# Substitutions in a minibinder against a bacterial thioesterase-like protein

The target is a bacterial fluoroacetyl-CoA-specific thioesterase-like domain-containing protein.

Target sequence: MAKDIPIGARGEAEETVEFKHTLTSHHPELPPVYSTPEMIRLMETAAFHALQPYCEGDEITVGTSINIEHRAASRIGTRVKAEAALESFDGRFYTLRVTARDEKQEIGRGTVGRAVVSIGKFVERMKGGSGSAAREIPRPARENAGLRDDAPPGK

Starting binder sequence: GFTLTINIRVLGSPVPPEVIVYGEPDSVEVEVYRDEEGWVVVNIRVEKEDDDPVVVEIYNLYAR

Computed backbone of the complex, before any changes:
């Protein structure tokens, strides 16, 4: 059971942008800049570091929400640092304020939500999966939220 | 069960992003658009009745 985590508990994470962190590593036609998902991963790591010292036993934190902006490109070789600070706790979810900066500017900011889980209980639930031969596994859900033809007006 | 929300705004992303959710969610809602200030907005809401995790992958998303 996690201890009471103080408001303002902080964590950091830092990386230098390499080819593997760029869009080009997956899509050669796209520019060699730091991808938004990689920035979010670094922010999540900073948030994990902020909370983990207060976790006990087999407790870890997992992501429950993401609310962020990414506003500036970072090229290969750029150093990016994410910082996270605990802003609030509502009895179930921790909300952390997060920022990411490169050497020139803040490139992103927002909040992430995290929850404490027990690895042992989490693994136990995973092992309770289906063994039924009659059950069919549904395809992953994918919705066209108006991306191409019925996107809402900008707002 | 749980609700996972992901709200991302990215300035200047020129191609449509793709969103894929794994882990057999009970519902997935995805909204992607460009707002009047030039931000690409990606809003994802995933609902699942059990507590088994989901994985969300987002492609083609970057700032200019």
């Amino acid at each position: 059971m996690a201890k009471d985590i103080p408001i303002g508990a902080r964590g950091e994470a830092e990386e230098t942008v390499e080819f593997k962190h760029t869009l080009t590593s997956h899509h050669p036609e796209l520019p060699p800049v730091y991808s938004t998902p990689e920035m979010i991963r670094l922010m999540e790591t900073a948030a994990f570091h902020a909370l983990q010292p207060y976790c006990e036993g087999d407790e870890i934190t997992v992501g429950t929400s993401i609310n962020i902006e990414h506003r500036a490109a970072s090229r290969i070789g750029t150093r990016v640092k994410a910082e996270a600070a605990l802003e609030s706790f509502d009895g179930r979810f921790y909300t952390l304020r997060v920022t990411a900066r490169d050497e020139k500017q803040e490139i992103g900011r927002g909040t992430v939500g995290r929850a404490v889980v027990s690895i042992g209980k989490f693994v136990e639930r995973m092992k309770g999966g289906s063994g039924s031969a009659a059950r069919e596994i549904p395809r992953p859900a994918r919705e066209n939220a108006g991306l191409r033809d019925d996107a809402p007006p900008g707002k | 069960g749980f609700t996972l929300t992901i709200n991302i705004r990215v300035l200047g992303s020129p191609v449509p992003p793709e969103v894929i959710v794994y882990g057999e969610p009970d519902s997935v809602e995805v909204e992607v658009y460009r707002d009047e200030e030039g931000w690409v907005v990606v809003n994802i809401r995933v609902e699942k009745e059990d507590d088994d995790p989901v994985v969300v992958e987002i492609y083609n998303l970057y700032a200019r």

All structures and outcomes here are computed predictions, and none comes from an experiment.

## 1. Mutant E24D

E24D in the binder is predicted to weaken binding to the target. Glu24, in a binder loop, only grazes the target's Arg135 and Pro138, and the shorter Asp24 has no stable partner as the binder repositions. Less reach toward the arginine may matter, though so faint a contact is a thin explanation. The starting sequence remains the working design.

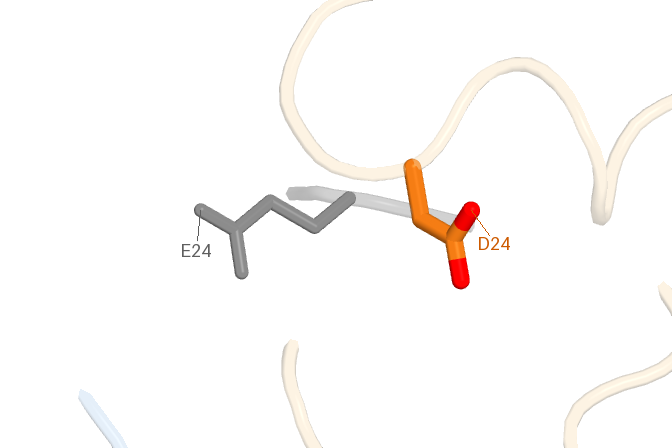
E24D, with the old binder laid onto the new pose, the old side chain in gray and the new in orange; target residues, blue in close-ups, are too distant to be drawn here. Throughout, dashed lines are the polar contacts of just the one model drawn; the text goes by what most predictions agree on, which may be fewer bonds.

## 2. Mutant E24K

With E24K introduced, the predicted affinity holds steady. The binder moves, and its Lys24 also lacks the light contact with target Arg135 and Pro138. Since even a charge reversal is tolerated, attraction to that arginine is probably unimportant, which leaves the aspartate result unexplained. The working design keeps Glu24.

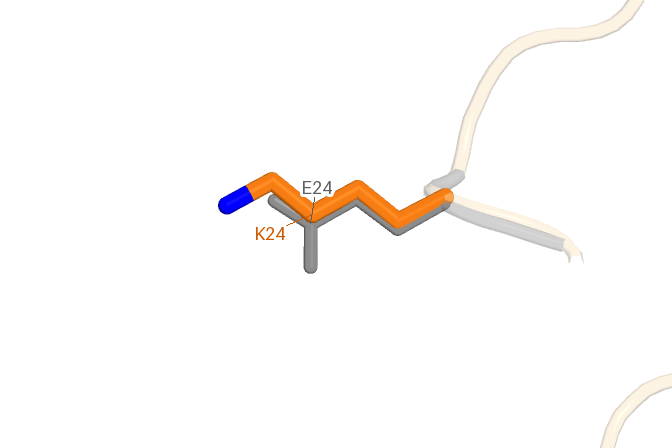
E24K, with the old binder laid onto the new pose and no target residue near enough to draw.

## 3. Mutant R64Q

The binder with R64Q is a stronger predicted hit than the working design. Its terminal Arg64 brushes the target loop at Arg71, Ala72 and Ala73, while Gln64, in an adjusted pose, brushes only Arg71 and Ala73. No contact is gained, so the benefit may come from removing a positive charge beside the target's arginine. R64Q is carried forward.

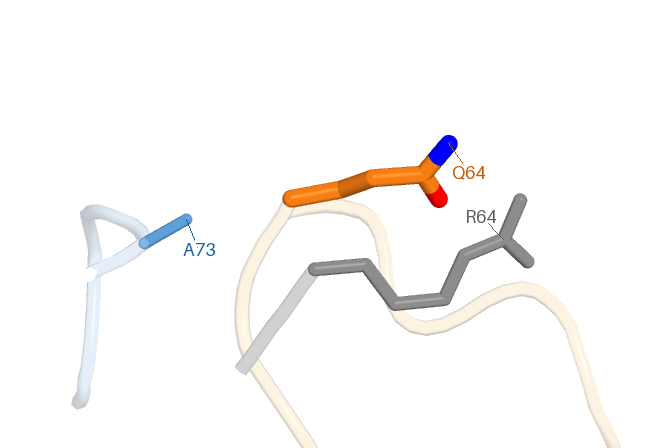
R64Q beside target Ala73.

## 4. Mutant L4I

With L4I, the binder is expected to bind much as before. Leu4, on the binder's first strand, rests against target Thr64 and Gly154. Isoleucine branches closer to the backbone and, as the pose changes, only skims Thr64. The closer fit of leucine seems to be worth little here, and the substitution is not kept.

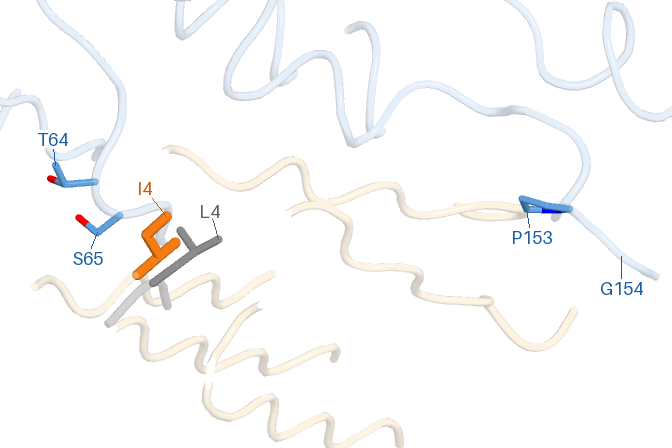
L4I with target Thr64, Ser65, Pro153 and Gly154.

## 5. Mutant V54F

V54F weakens the modelled binding. Neither valine nor phenylalanine at this binder loop position makes a lasting contact with the target, so the contacts do not explain the loss. The binder does settle differently, perhaps because its loop must accommodate a bulky ring. Val54 stays.

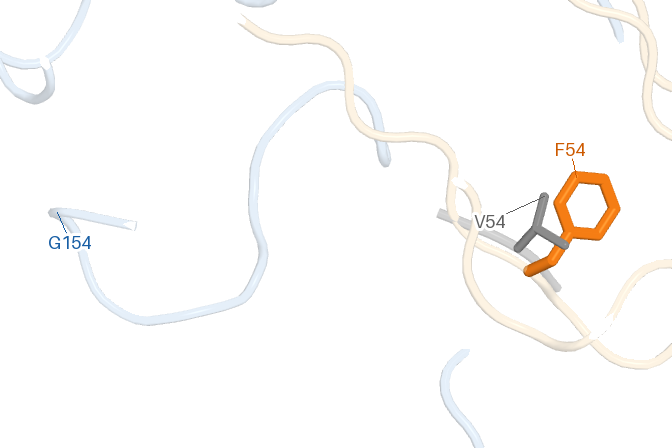
V54F near target Gly154.

## 6. Mutant I58L

With I58L introduced, the computed affinity is about unchanged. Ile58, on the binder's fifth strand, forms backbone hydrogen bonds with Asp149 and Asp150 near the target's C-terminus. In the new pose, Leu58 lies against target Leu147 instead, and binder Asn7 loses its hydrogen bond to target Asn67. These contacts appear to be exchangeable at little net cost. The working design retains Ile58.

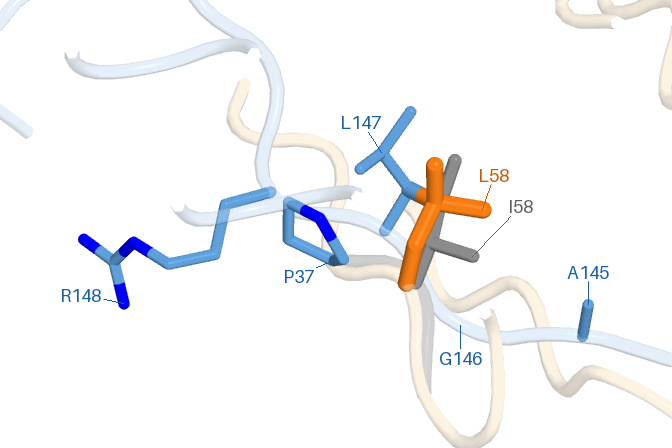
I58L, with the old binder laid onto the new pose, among target Pro37 and Ala145 through Arg148.

## 7. Mutant T5M

The binder with T5M is predicted to be a comparable hit to the working design. Despite some movement of the binder, Met5 on the first strand keeps the backbone hydrogen bonding that Thr5 has with target Ile66. Strand pairing uses main-chain atoms, which probably explains why such different side chains both serve. Thr5 is retained.

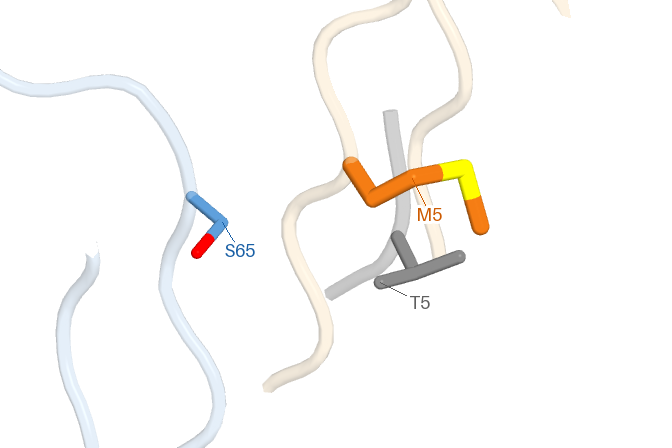
T5M next to target Ser65.

## 8. Mutant A63Y

With A63Y, the binder is expected to bind far less avidly. Ala63, in the binder's closing loop, nestles against target His70, Arg71 and Ala72. Tyrosine touches these and Ala73 too, but the binder is displaced and its Leu11 loses contact with Arg71. A site that suits a methyl group may be too tight for a ring, so touching more residues need not help. The substitution is dropped.

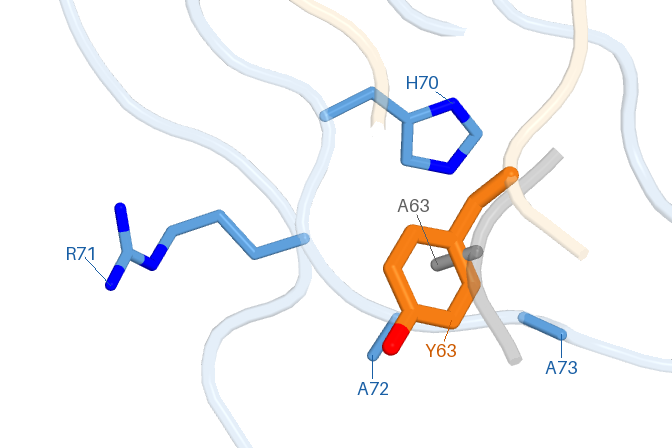
A63Y with target His70, Arg71, Ala72 and Ala73.

## 9. Mutant R9P

R9P in the binder greatly weakens predicted binding. Arg9, on the first strand, makes backbone hydrogen bonds with target Ile68 and His70, while its side chain lies along Glu69 and forms a salt bridge with it. The mutant cannot be placed reliably on the target, so its contacts are unknown. Proline lacks both an amide hydrogen and a charge, and it fits poorly within a strand, so it probably undermines the pairing and the salt bridge together. Arg9 stays.

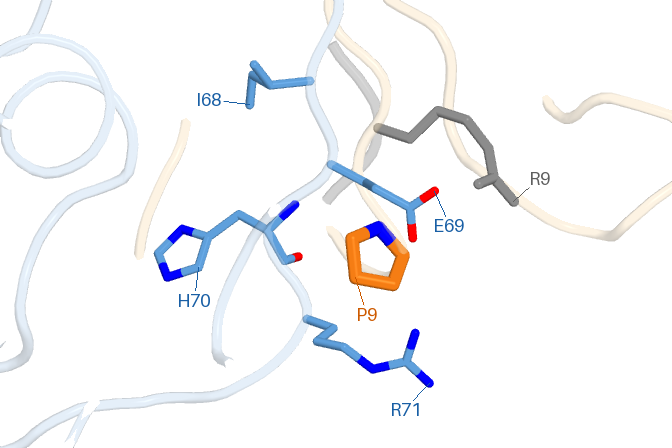
R9P, with the mutant laid onto the earlier design's pose, beside target Ile68 through Arg71.

## 10. Mutant V56D

With V56D introduced, the predicted affinity falls sharply. Val56, on the binder's fifth strand, has only a glancing contact with target Pro152. In a changed pose, Asp56 forms a salt bridge with target Arg125, and binder Val15 meets target Leu30. These gains do not account for the result. One possibility is that aspartate, a poor strand former that is costly to remove from water, unsettles the binder's own sheet. Val56 is kept.

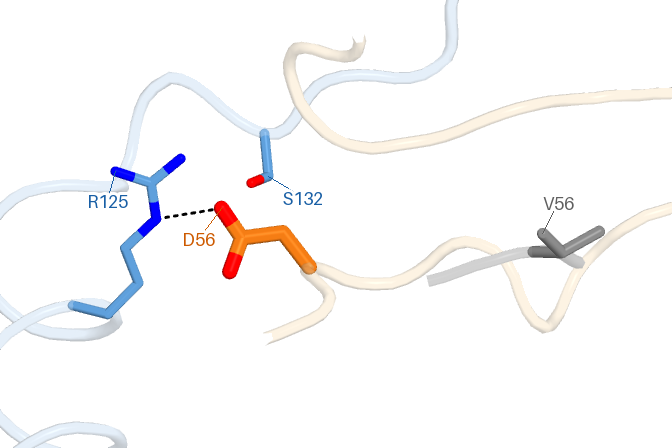
V56D, with the old binder laid onto the new pose, near target Arg125 and Ser132.

## 11. Mutant L11N

The binder with L11N is modelled as a hit on a par with the working design. Like leucine, Asn11 on the first strand pairs its backbone with target His70 and leans against Arg71. It adds a hydrogen bond to the backbone of Arg71, and the pose adjusts so that binder Val15 reaches target Leu30. The new hydrogen bond may simply replace one with water. The working design keeps Leu11.

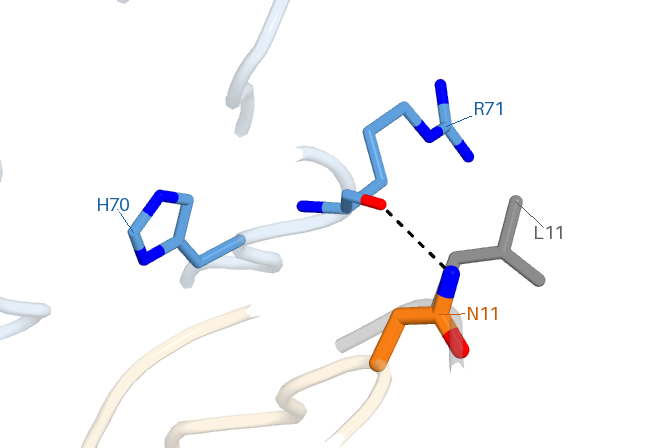
L11N with target His70 and Arg71.

## 12. Mutant L4V

With L4V, the binder may well bind just as before, according to the prediction. The smaller Val4 gives up leucine's close contact with target Thr64 and Gly154, keeping only a light touch on Thr64 as the binder moves. This echoes L4I and suggests that the position tolerates several aliphatic shapes. L4V is not adopted.

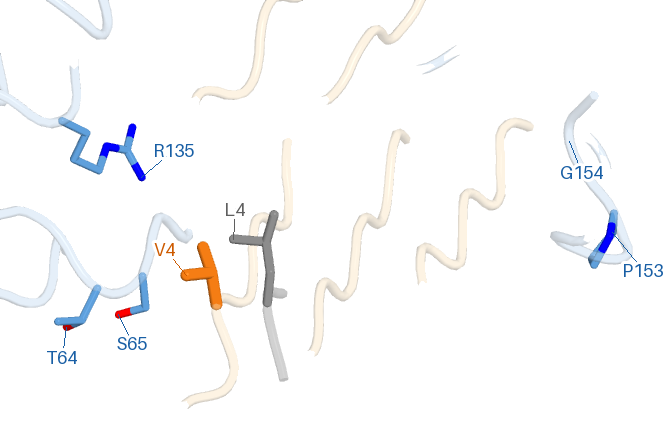
L4V with target Thr64, Ser65, Arg135, Pro153 and Gly154.

## 13. Mutant Y62M

Y62M in the binder is predicted to strengthen binding. Tyr62, in the closing loop, sits on a hydrophobic patch formed by target Leu23, Pro31 and Val33. Met62 keeps these neighbours and adds Leu30, which binder Val15 also contacts in the new pose.

Hydrogen bonds are lost from binder Asn7 to target Asn67 and from the backbone of binder Leu61 to target Thr36, although the latter pair keeps its backbone-to-backbone bond. A flexible nonpolar chain may fit the patch well enough to outweigh these losses. The working design becomes R64Q+Y62M.

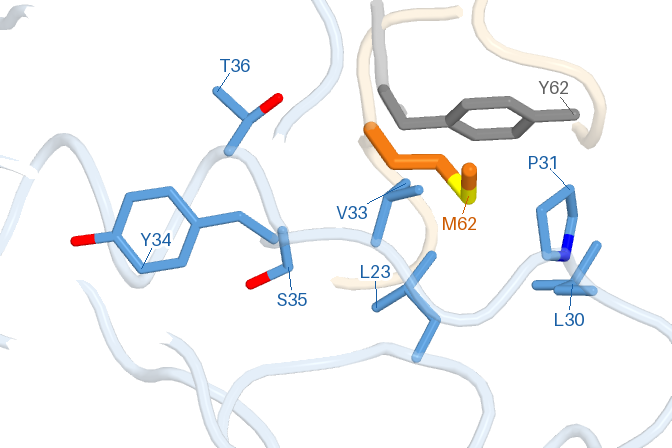
Y62M among target Leu23, Leu30, Pro31 and Val33 through Thr36.

## 14. Mutant L4I

With L4I introduced into this working design, the predicted affinity rises. Binder Leu4 sits against target Thr64, whereas Ile4 hardly reaches it, so local contacts do not explain the gain. Isoleucine's preference for strands or the accompanying change of pose may contribute. The same substitution is neutral before Y62M, however, so any benefit seems to depend on the background. The working design becomes R64Q+Y62M+L4I.

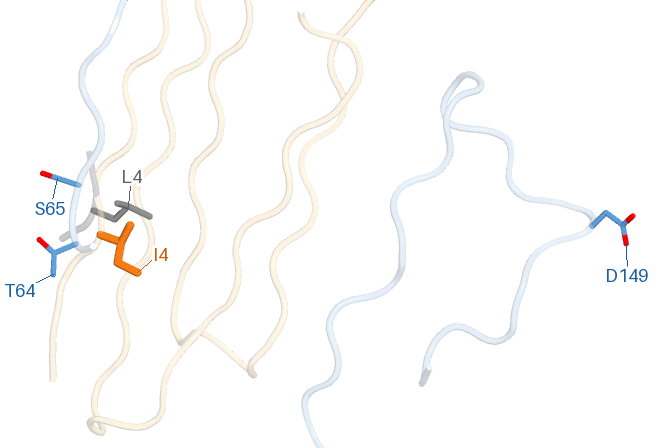
L4I with target Thr64, Ser65 and Asp149.

## 15. Mutant N60D

The binder with N60D is a comparable predicted hit to the working design. Asn60, in the closing loop, hydrogen-bonds to target His27. Asp60 preserves that bond and, with the binder repositioned, also presses against the histidine. Both side chains offer an acceptor oxygen at a similar reach, which may matter more than charge. Asn60 stays.

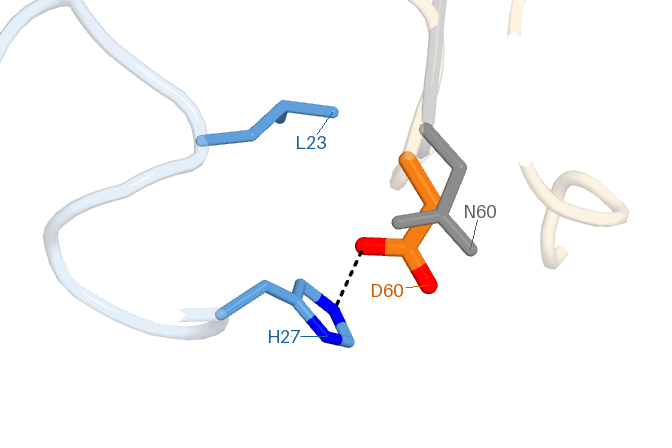
N60D with target Leu23 and His27.

## 16. Mutant E24D

With E24D, the current binder is expected to bind about as avidly as before. Binder Glu24 now grazes target Ala133 and Ala134, and Asp24 again finds no stable partner in an altered pose. The penalty seen in the starting design does not recur, and these marginal contacts give no clear reason. The substitution is left out.

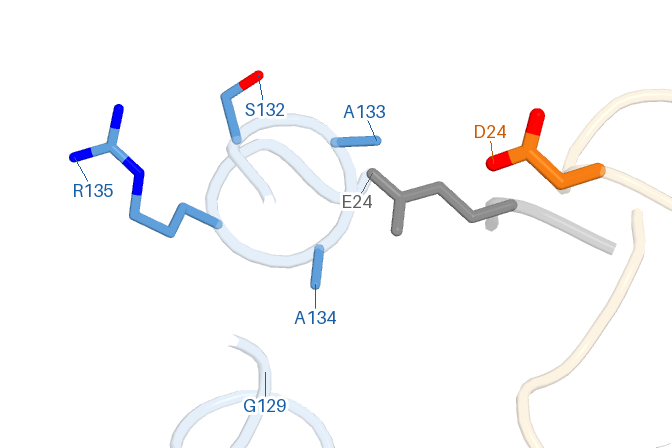
E24D near target Gly129 and Ser132 through Arg135.

## 17. Mutant L11Q

L11Q leaves modelled binding essentially as it is. Binder Gln11 keeps the backbone pairing with target His70 and the contact with Arg71. The binder moves, and its Asp52 gains a salt bridge with target Arg125, without evident benefit. Together with L11N, this suggests that position 11 does not need a hydrophobic side chain. Leu11 remains.

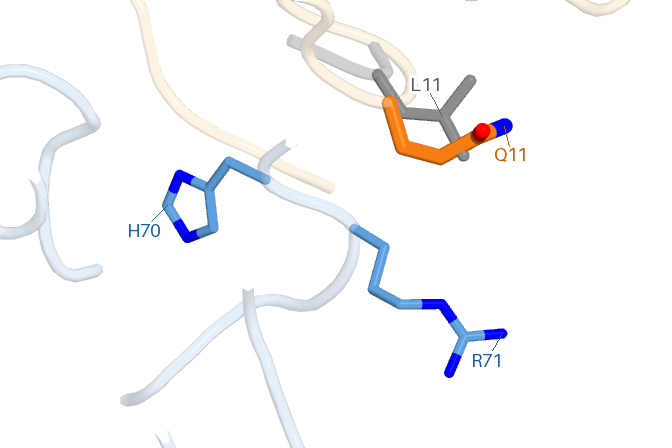
L11Q beside target His70 and Arg71.

## 18. Mutant V10R

With V10R introduced, the computed affinity drops steeply. Val10, on the binder's first strand, fits against target Thr36 and His70, while Arg10 makes only faint contact with them. A long, charged side chain probably cannot occupy the space that a compact, nonpolar one fills. The working design keeps Val10.

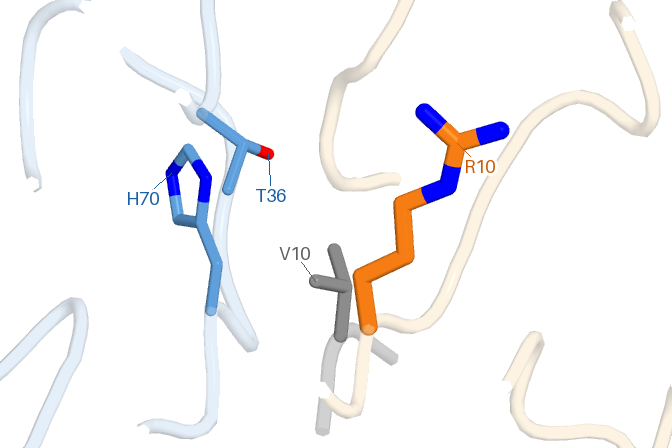
V10R with target Thr36 and His70.

## 19. Mutant M62F

The binder with M62F is a weaker predicted hit than the working design. Although the pose changes, binder Phe62 meets the same target residues as methionine: Leu23, Leu30, Pro31 and Val33. Reaching Leu30 is therefore not enough. Both tyrosine and phenylalanine fare worse than methionine, which suggests that a rigid ring conforms less well to this patch. Met62 is kept.

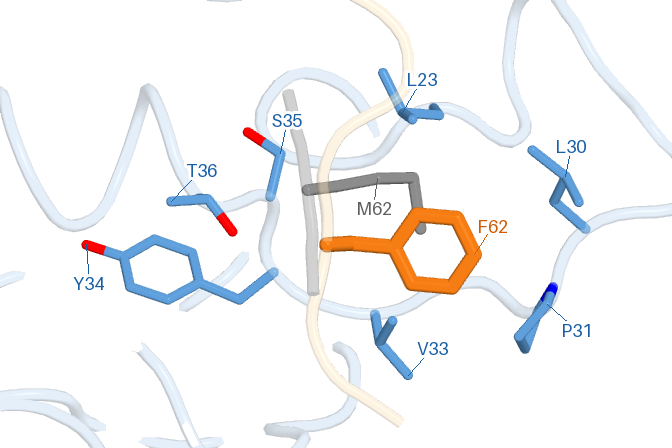
M62F among target Leu23, Leu30, Pro31 and Val33 through Thr36.

## The final design and what the target wants

The best design is L4I+Y62M+R64Q. It is predicted to bind far better than the starting design, and its interface is modelled with confidence.

Final binder sequence: GFTITINIRVLGSPVPPEVIVYGEPDSVEVEVYRDEEGWVVVNIRVEKEDDDPVVVEIYNLMAQ

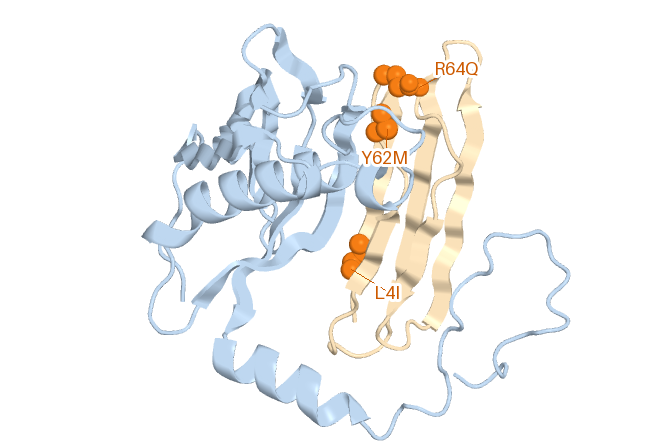
The final complex, with the target in pale blue, the binder in pale orange and the side chains that differ from the start as orange spheres.

The predictions favor a binder whose first strand pairs with the target's strand, using the backbones of binder Thr5, Asn7, Arg9 and Leu11 against target Ile66, Ile68 and His70. Nonpolar side chains lie in between: binder Ile6 meets target Ile66, Ile8 meets Ile40 and Ile68, and the compact Val10 meets Thr36 and His70. Binder Arg9 supplies a positive charge for target Glu69, and binder Trp39 covers Glu69 and Arg71. Binder positions 5 and 11 tolerate the alternatives tried, while position 4 favors isoleucine once Met62 is present.

The binder's closing loop provides the other main anchor. Here the predictions favor asparagine or aspartate at 60 for target His27, a flexible hydrophobic methionine at 62 for the patch around target Leu23 and Val33, a small residue at 63, and neutral glutamine over arginine at 64. Binder Leu61 adds backbone bonding to target Thr36.

They disfavor proline at binder position 9, arginine at 10, aspartate at 56, and the aromatic rings tried at 54, 62 and 63. An added salt bridge or hydrogen bond does not by itself improve predicted binding, which seems to depend more on intact strand pairing and side chains that fit the available space.